The target is an AAA family ATPase from Roseobacter.

Target sequence: MTTPAIFVSGLPGVGKTTLCRAVARRLGIRFLRFDDLVTNAPPRPFDFAKLIEAAKPLFTRHLTLCDSFPKGAAQAEVLDPVARPVLMLCIEDDPVVAAERAQRRSPRRFTPERIREKFAKRAEQTAELRHYCRSRGTPIAELHNGPERSAFLEAGIHIIAKTVRTENLHATE

Starting minibinder sequence: MESELDRLSDEELIEYFIELARYFFENDGDDDDFEAVVNVYRRVVRRLARNGRSDPDLTDFFFDFLDRFVLR

Folding the sequences together gives this model.
Amino acid sequence: MTTPAIFVSGLPGVGKTTLCRAVARRLGIRFLRFDDLVTNAPPRPFDFAKLIEAAKPLFTRHLTLCDSFPKGAAQAEVLDPVARPVLMLCIEDDPVVAAERAQRRSPRRFTPERIREKFAKRAEQTAELRHYCRSRGTPIAELHNGPERSAFLEAGIHIIAKTVRTENLHATE
Amino acid sequence: MESELDRLSDEELIEYFIELARYFFENDGDDDDFEAVVNVYRRVVRRLARNGRSDPDLTDFFFDFLDRFVLR
């Protein structure tokens, strides 16, 4: 039995974790960040397949938001026996705005050249993940992170609440 | 499920950090992956400090990691 999962994807600084926290608080849905896996299921030697194997106990029967993993089709394939995607939620932002937000948060890490490289790589991974989800019949939803934080959060909560009803899952865990 | 990391010996925890940092670069990690690497490093430093230890080679490795990630 595999965990029903929502893949929350988007560029760095686009609001993924902010949304996941708001959804967890409002709808009582668990979320797991990549950091949670690394901390609570440290494989030796490290690789993503071993991480997911060690992390199986963190994936329950209940709908779970996956924050910032999987990245791309290869990781999604590794995750598939453990967590099946029931929705891919793509958080979109103007890439110029996202880059400025990322640079302000970590100006040394996000020089203009690094931003271009990382955003190009992330966009490629997102396209691969979209293709993977589409090939499996997984719905893909777009969510725009606009200037109004509350509107962004309410729209995201609404999309996820619809998915919860479709999956006929309880809002708690 | 606070920390499976607490079950590792000092040496195992150091090696896990090094492995994670290498995975990050080999897989062109992003901001979320970088945060995870830094959080593990902080746990290593706290553990060694509690044990009255310092590891200059590990400190050098981490600063090299930061330089490679921050600088071109």

The structures and effects described here come from computation rather than measurement, and real binding may differ.

## Variant 1: E19S

In the binder's first helix, E19 forms a salt bridge with target R44 and a hydrogen bond to the backbone of target F46. E19S is predicted to be helpful and enters the parent sequence. Serine keeps the hydrogen bond and rests against target P45, while binder L8 and E12 take up R44, the latter through a salt bridge. The shorter side chain probably lets this target loop settle closer.

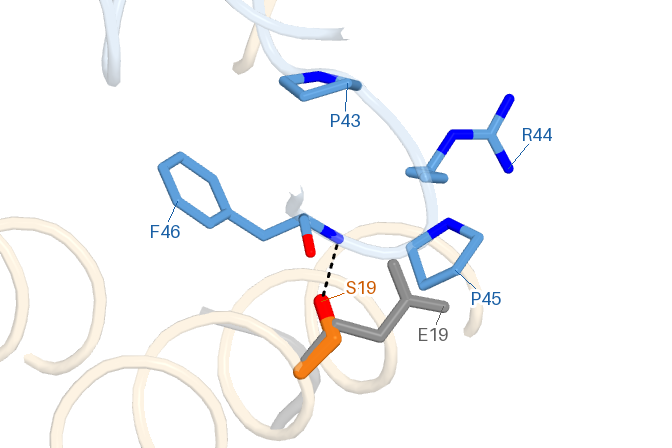
E19S beside target R44, P45 and F46, with the old side chain gray, the new one orange and target residues blue. These views use one predicted model apiece and draw its polar contacts as dashes; the description keeps to bonds found in a majority of the models.

## Variant 2: L20F

L20, also in the first helix, lies against target V38 and F46. The prediction for L20F is harmful, so leucine stays. The ring adds contact with target F34, but binder D28 loses a salt bridge to target R114. Extra bulk may disturb the fit elsewhere in this background.

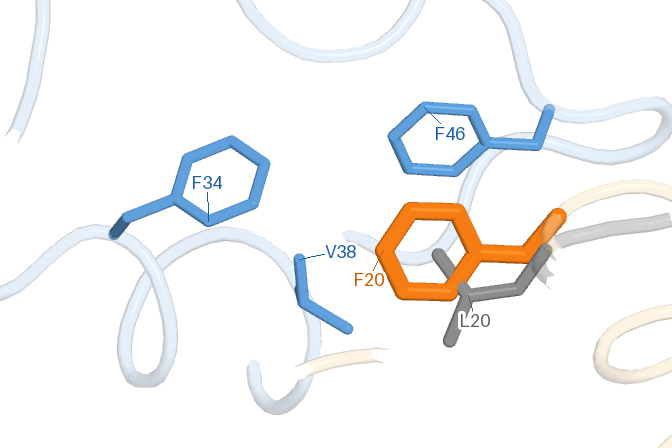
L20F with target F34, V38 and F46.

## Variant 3: Y23I

Binder Y23, a helical turn further on, contacts target F46 and D47. Y23I is predicted to be very harmful, leaving no reliable binding arrangement. A short, branched side chain probably cannot cover the surface that the flat ring does.

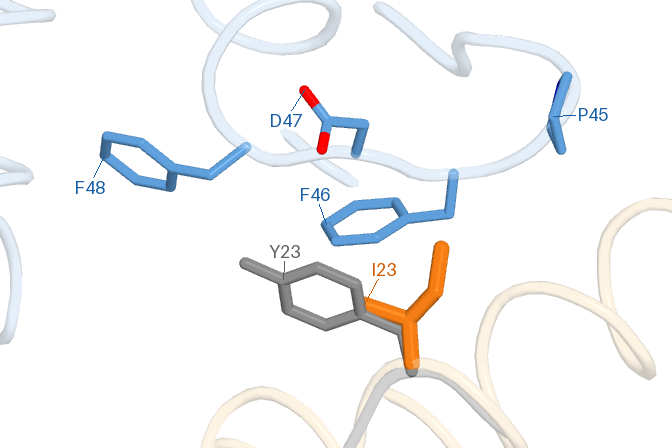
Y23I, overlaid on the parent's pose, near target F46 and D47.

## Variant 4: L5V, D30L, F34E, R72D

In the binder's loops, L5 contacts target T39 and P42, D30 pairs with target K71 and R122, and terminal R72 makes a backbone hydrogen bond with target R114. Binder F34, in the second helix, only grazes target R109. Together, L5V, D30L, F34E and R72D are predicted to be harmless, with no gain, and the parent sequence stands.

V5 adds a backbone hydrogen bond with T39, L30 touches K71 without the salt bridges, and E34 and D72 find no lasting partner. Gains and losses may cancel.

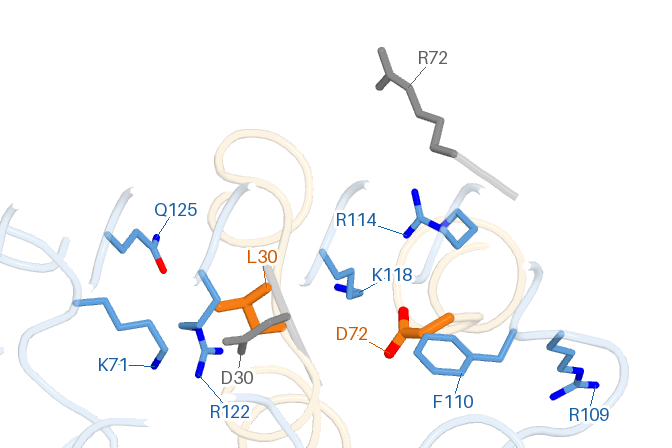
D30L and R72D among target K71, R109, R114 and R122.

## Variant 5: R72Y

R72Y replaces the binder's last residue, which has a backbone hydrogen bond with target R114. It is predicted to be harmless and is not retained. Tyrosine merely brushes target R114 and E117, suggesting that this bond contributes little.

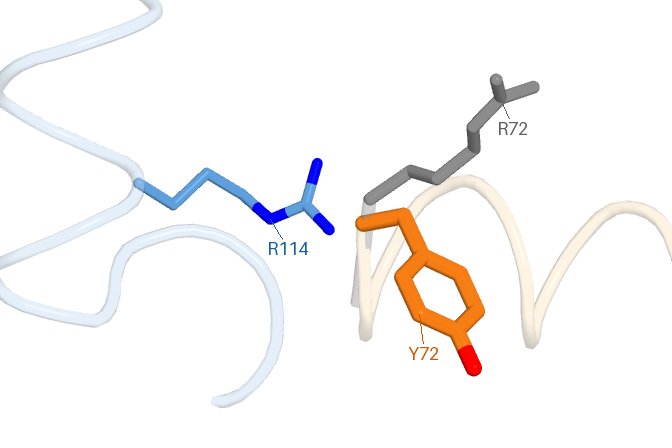
R72Y beside target R114.

## Variant 6: E4Y, L5T, Y23L, D32S

Binder E4 and L5 lie along target T39, N40 and P42, and Y23 covers target F46 and D47. In the binder's second helix, D32 pairs with target K16 and R122 and hydrogen-bonds to target S68. Combining E4Y, L5T, Y23L and D32S is predicted to be severely harmful.

No dependable complex emerges. Losing the Y23 ring or the D32 charge is a plausible cause, but the replacements cannot be judged separately.

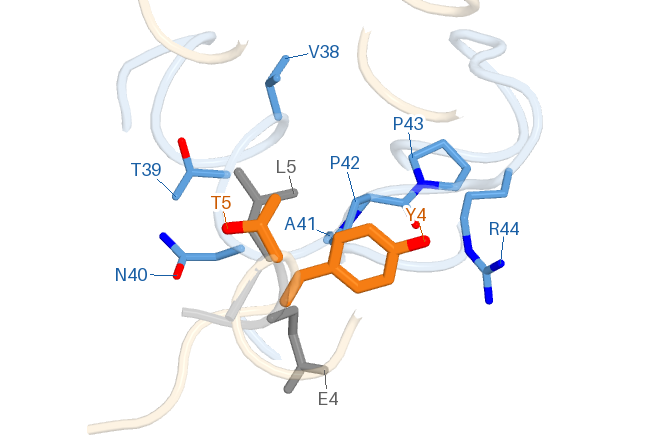
E4Y and L5T, overlaid on the parent's pose, near target T39, N40 and P42.

## Variant 7: F34Y

Binder F34 sits at the rim of the interface, just reaching target R109. Predicted to be harmless, F34Y leaves the parent sequence unchanged. Tyrosine makes no persistent target contact, so this position appears to matter little for recognition.

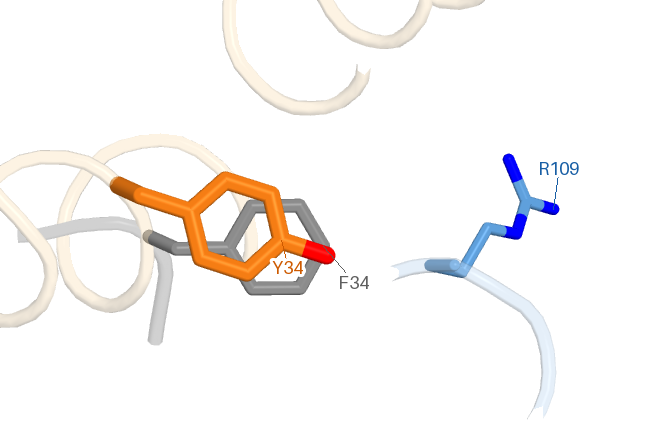
F34Y near target R109.

## Variant 8: E4R

E4, in the binder's opening loop, leans on target N40 and P42. Reversing its charge with E4R is predicted to be harmless, and glutamate remains. Arginine touches the same residues, which suggests that charge is unimportant here.

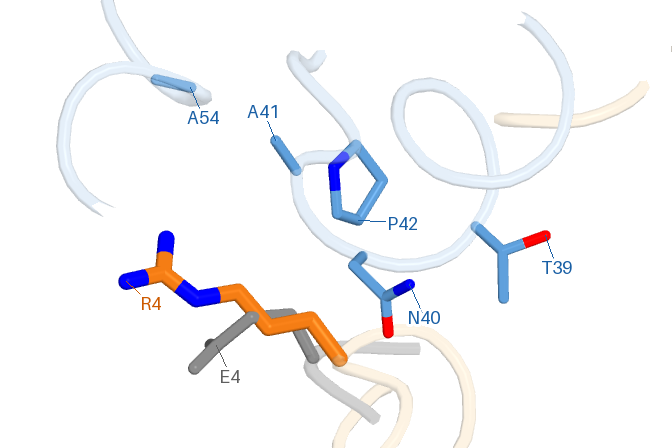
E4R beside target N40 and P42.

## Variant 9: E4G

E4G removes the binder side chain that meets target N40 and P42. This replacement is predicted to be helpful and is carried forward. G4 forms a backbone-to-backbone hydrogen bond with target T39, and binder L8 gains contact with P42. Glycine's small size and flexibility probably permit a closer approach than either glutamate or arginine allows.

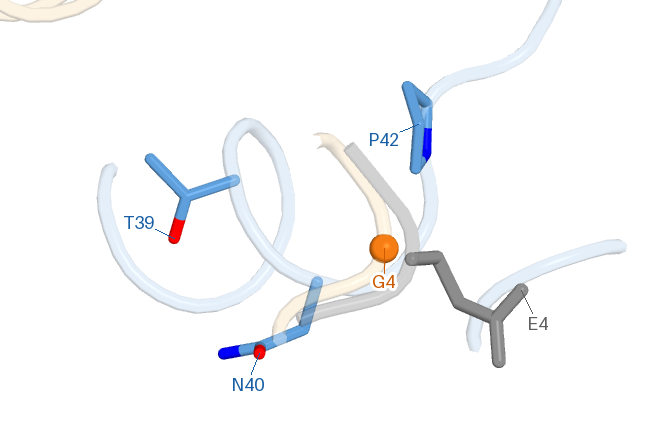
E4G with target T39, N40 and P42.

## Variant 10: Y16H

From the binder's first helix, Y16 hydrogen-bonds to the backbone of target V38 and nestles among V38, P42, P43, R44 and F46. Y16H is predicted to be very harmful, and no trustworthy pose remains. Histidine, shorter and more polar, probably cannot both fill this site and reach the backbone.

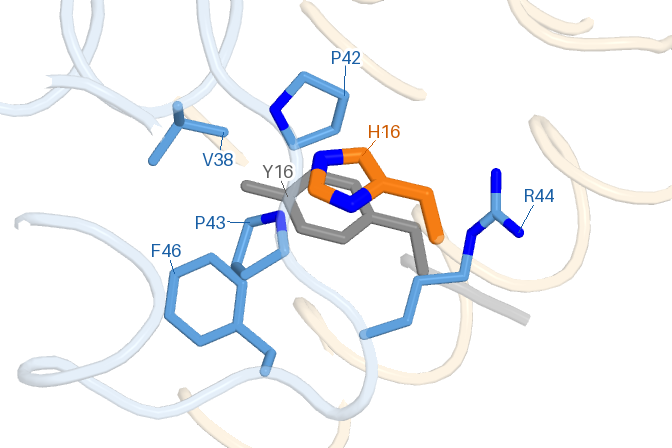
Y16H with target V38, P42, P43, R44 and F46.

## Variant 11: S3T, Y16K, D33E, R72Q

On the binder, S3 skims target T39 and N40, Y16 fills the site beside target V38, D33 in the second helix pairs with target K71, and R72 bonds to target R114. The prediction for S3T, Y16K, D33E and R72Q together is strongly harmful.

The binder shifts, and its G4 and L5 lose their backbone bonds to T39. K16 of the binder hydrogen-bonds to the backbone of target V38 and A41 but misses P42 and R44. E33 keeps the salt bridge, while T3 and Q72 contact little. Given Y16H, the missing tyrosine is the likeliest cause, though it is not isolated here.

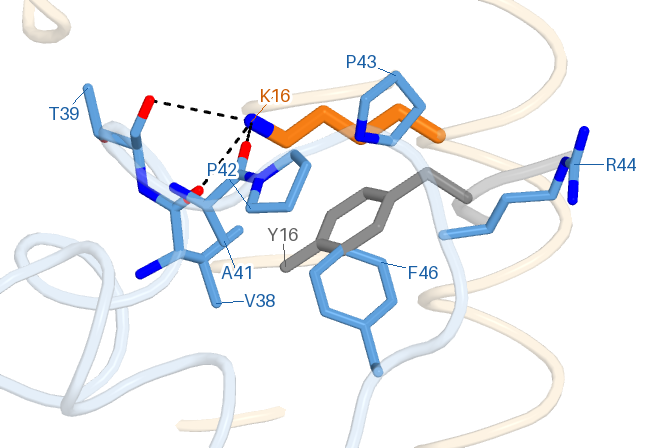
Y16K among target V38, A41, P43 and F46.

## Variant 12: L20F, V70E, L71R, R72Q

Binder L20 touches target V38 and F46. At the end of the binder's third helix, V70 contacts target R109 and F110 and L71 grazes target T111, followed by R72 with its bond to target R114. Jointly, L20F, V70E, L71R and R72Q are predicted to be helpful, and all enter the parent sequence.

F20 reaches target F34, E70 forms a salt bridge with target R108, and R71 and Q72 make backbone hydrogen bonds with target R114 and K118, respectively. Binder D31 also gains a salt bridge to R109. Since L20F alone was unfavorable, the altered tail probably contributes, perhaps by better matching this basic surface.

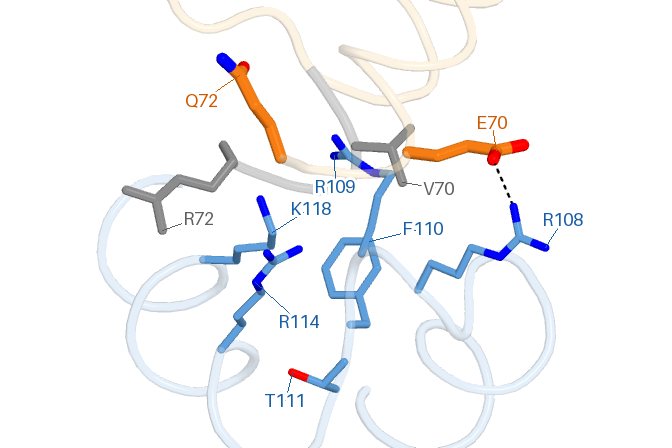
V70E and R72Q near target R108, R109, R114 and K118.

## Variant 13: L5V, F20L, D28E, N39F

Binder L5 contacts target T39 and P42, and F20 meets target F34, V38 and F46. D28, in a binder loop, pairs with target K121, while N39 in the second helix hardly reaches target D35. The set L5V, F20L, D28E and N39F is predicted to be harmful and is dropped.

V5 and E28 preserve the old contacts and F39 touches T39, but L20 no longer reaches target F34. That loss may account for the decline.

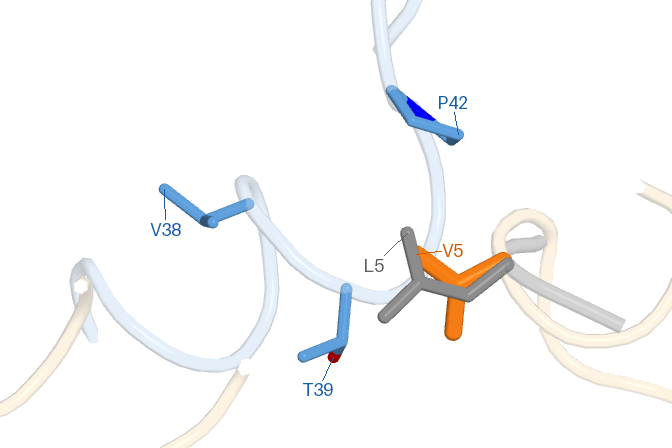
L5V beside target V38, T39 and P42.

## Variant 14: M1P, L5F, E12K, R43L

Binder M1 and R43 lightly touch target N40 and T39, respectively. L5 shares a backbone hydrogen bond with T39, and E12 in the first helix pairs with target R44. A very harmful effect is predicted for M1P, L5F, E12K and R43L combined.

P1 has no stable contact and L43 rests on T39. Both F5 and binder G4 lose their backbone bonds to T39, and K12 puts a positive charge beside R44. Repulsion and a displaced opening loop could each contribute.

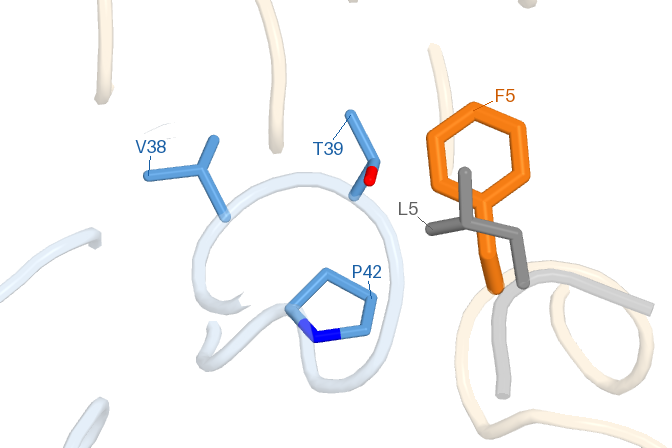
L5F beside target V38, T39 and P42.

## Variant 15: F20L

Binder F20 spans target F34, V38 and F46. Restoring leucine through F20L alone is predicted to be harmful, so phenylalanine stays. L20 loses target F34, and binder F24 picks up F34 and F46, apparently without compensating. The preference at position 20 has thus reversed since variant 2. It seems to depend on the intervening replacements, although the contacts do not establish why.

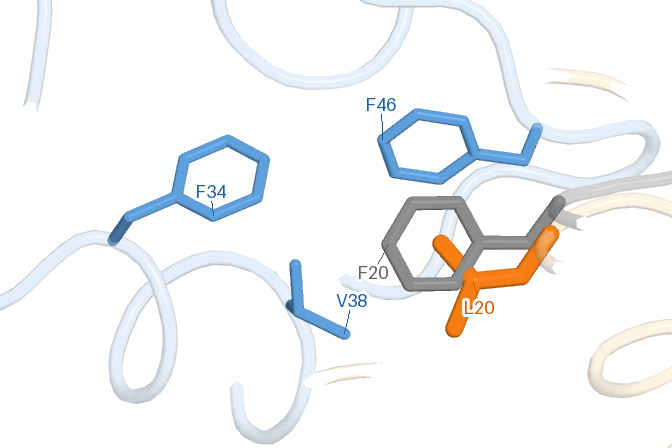
F20L with target F34, V38 and F46.

## Variant 16: Y16M

Binder Y16 lies against target V38, the P42–R44 stretch and F46, with a hydrogen bond to the V38 backbone. Y16M is predicted to be harmful. Methionine retains only P42 and R44 and loses that bond. Flexible hydrophobic bulk appears to be only a partial substitute for a ring bearing a hydroxyl.

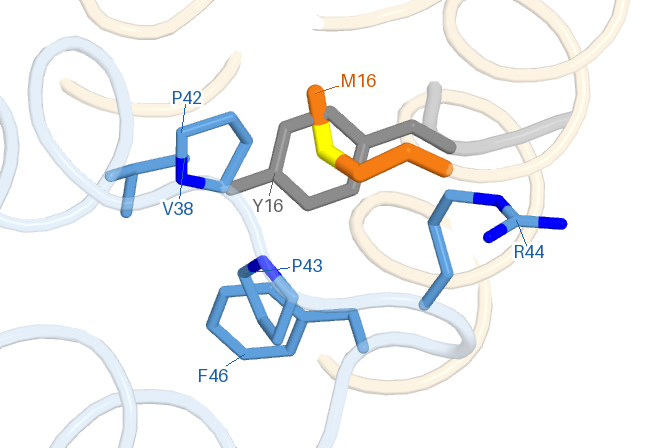
Y16M with target V38, P42, P43, R44 and F46.

## What the target favors

The best design is variant 12, which carries E4G, E19S, L20F, V70E, L71R and R72Q. It is predicted to be far better than the start, with a confidently modelled interface.

Final sequence: MESGLDRLSDEELIEYFISFARYFFENDGDDDDFEAVVNVYRRVVRRLARNGRSDPDLTDFFFDFLDRFERQ

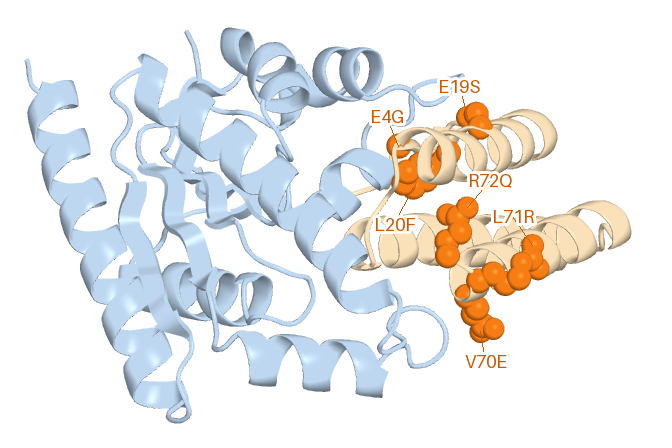
The final complex, with the target pale blue, the binder pale orange and side chains that differ from the start as orange spheres.

The predictions favor aromatic side chains against the target's F34, V38 and P42–D47 surface: tyrosine at binder positions 16 and 23, and phenylalanine at 20 in the final background. Small residues suit the positions nearby, with glycine at 4 approaching the backbone of target T39 and serine at 19 bonding to that of target F46. Leucines at 5 and 8 cover target P42.

Acidic binder residues face the target's positive charges in the model: E12 meets R44, D28 meets K121, D30 meets K71, D31 meets R109, D32 meets K16 and K71, and E70 meets R108. Their individual worth is untested, and D30 can be lost within a harmless combination. The binder's tail adds backbone hydrogen bonds, while its position 34 appears tolerant.

Above all, the predictions argue against replacing binder Y16 or Y23. Less directly, since the evidence comes from combined replacements, they discourage a positive charge at 12, a bulky ring at 5 and removal of the acid at 32.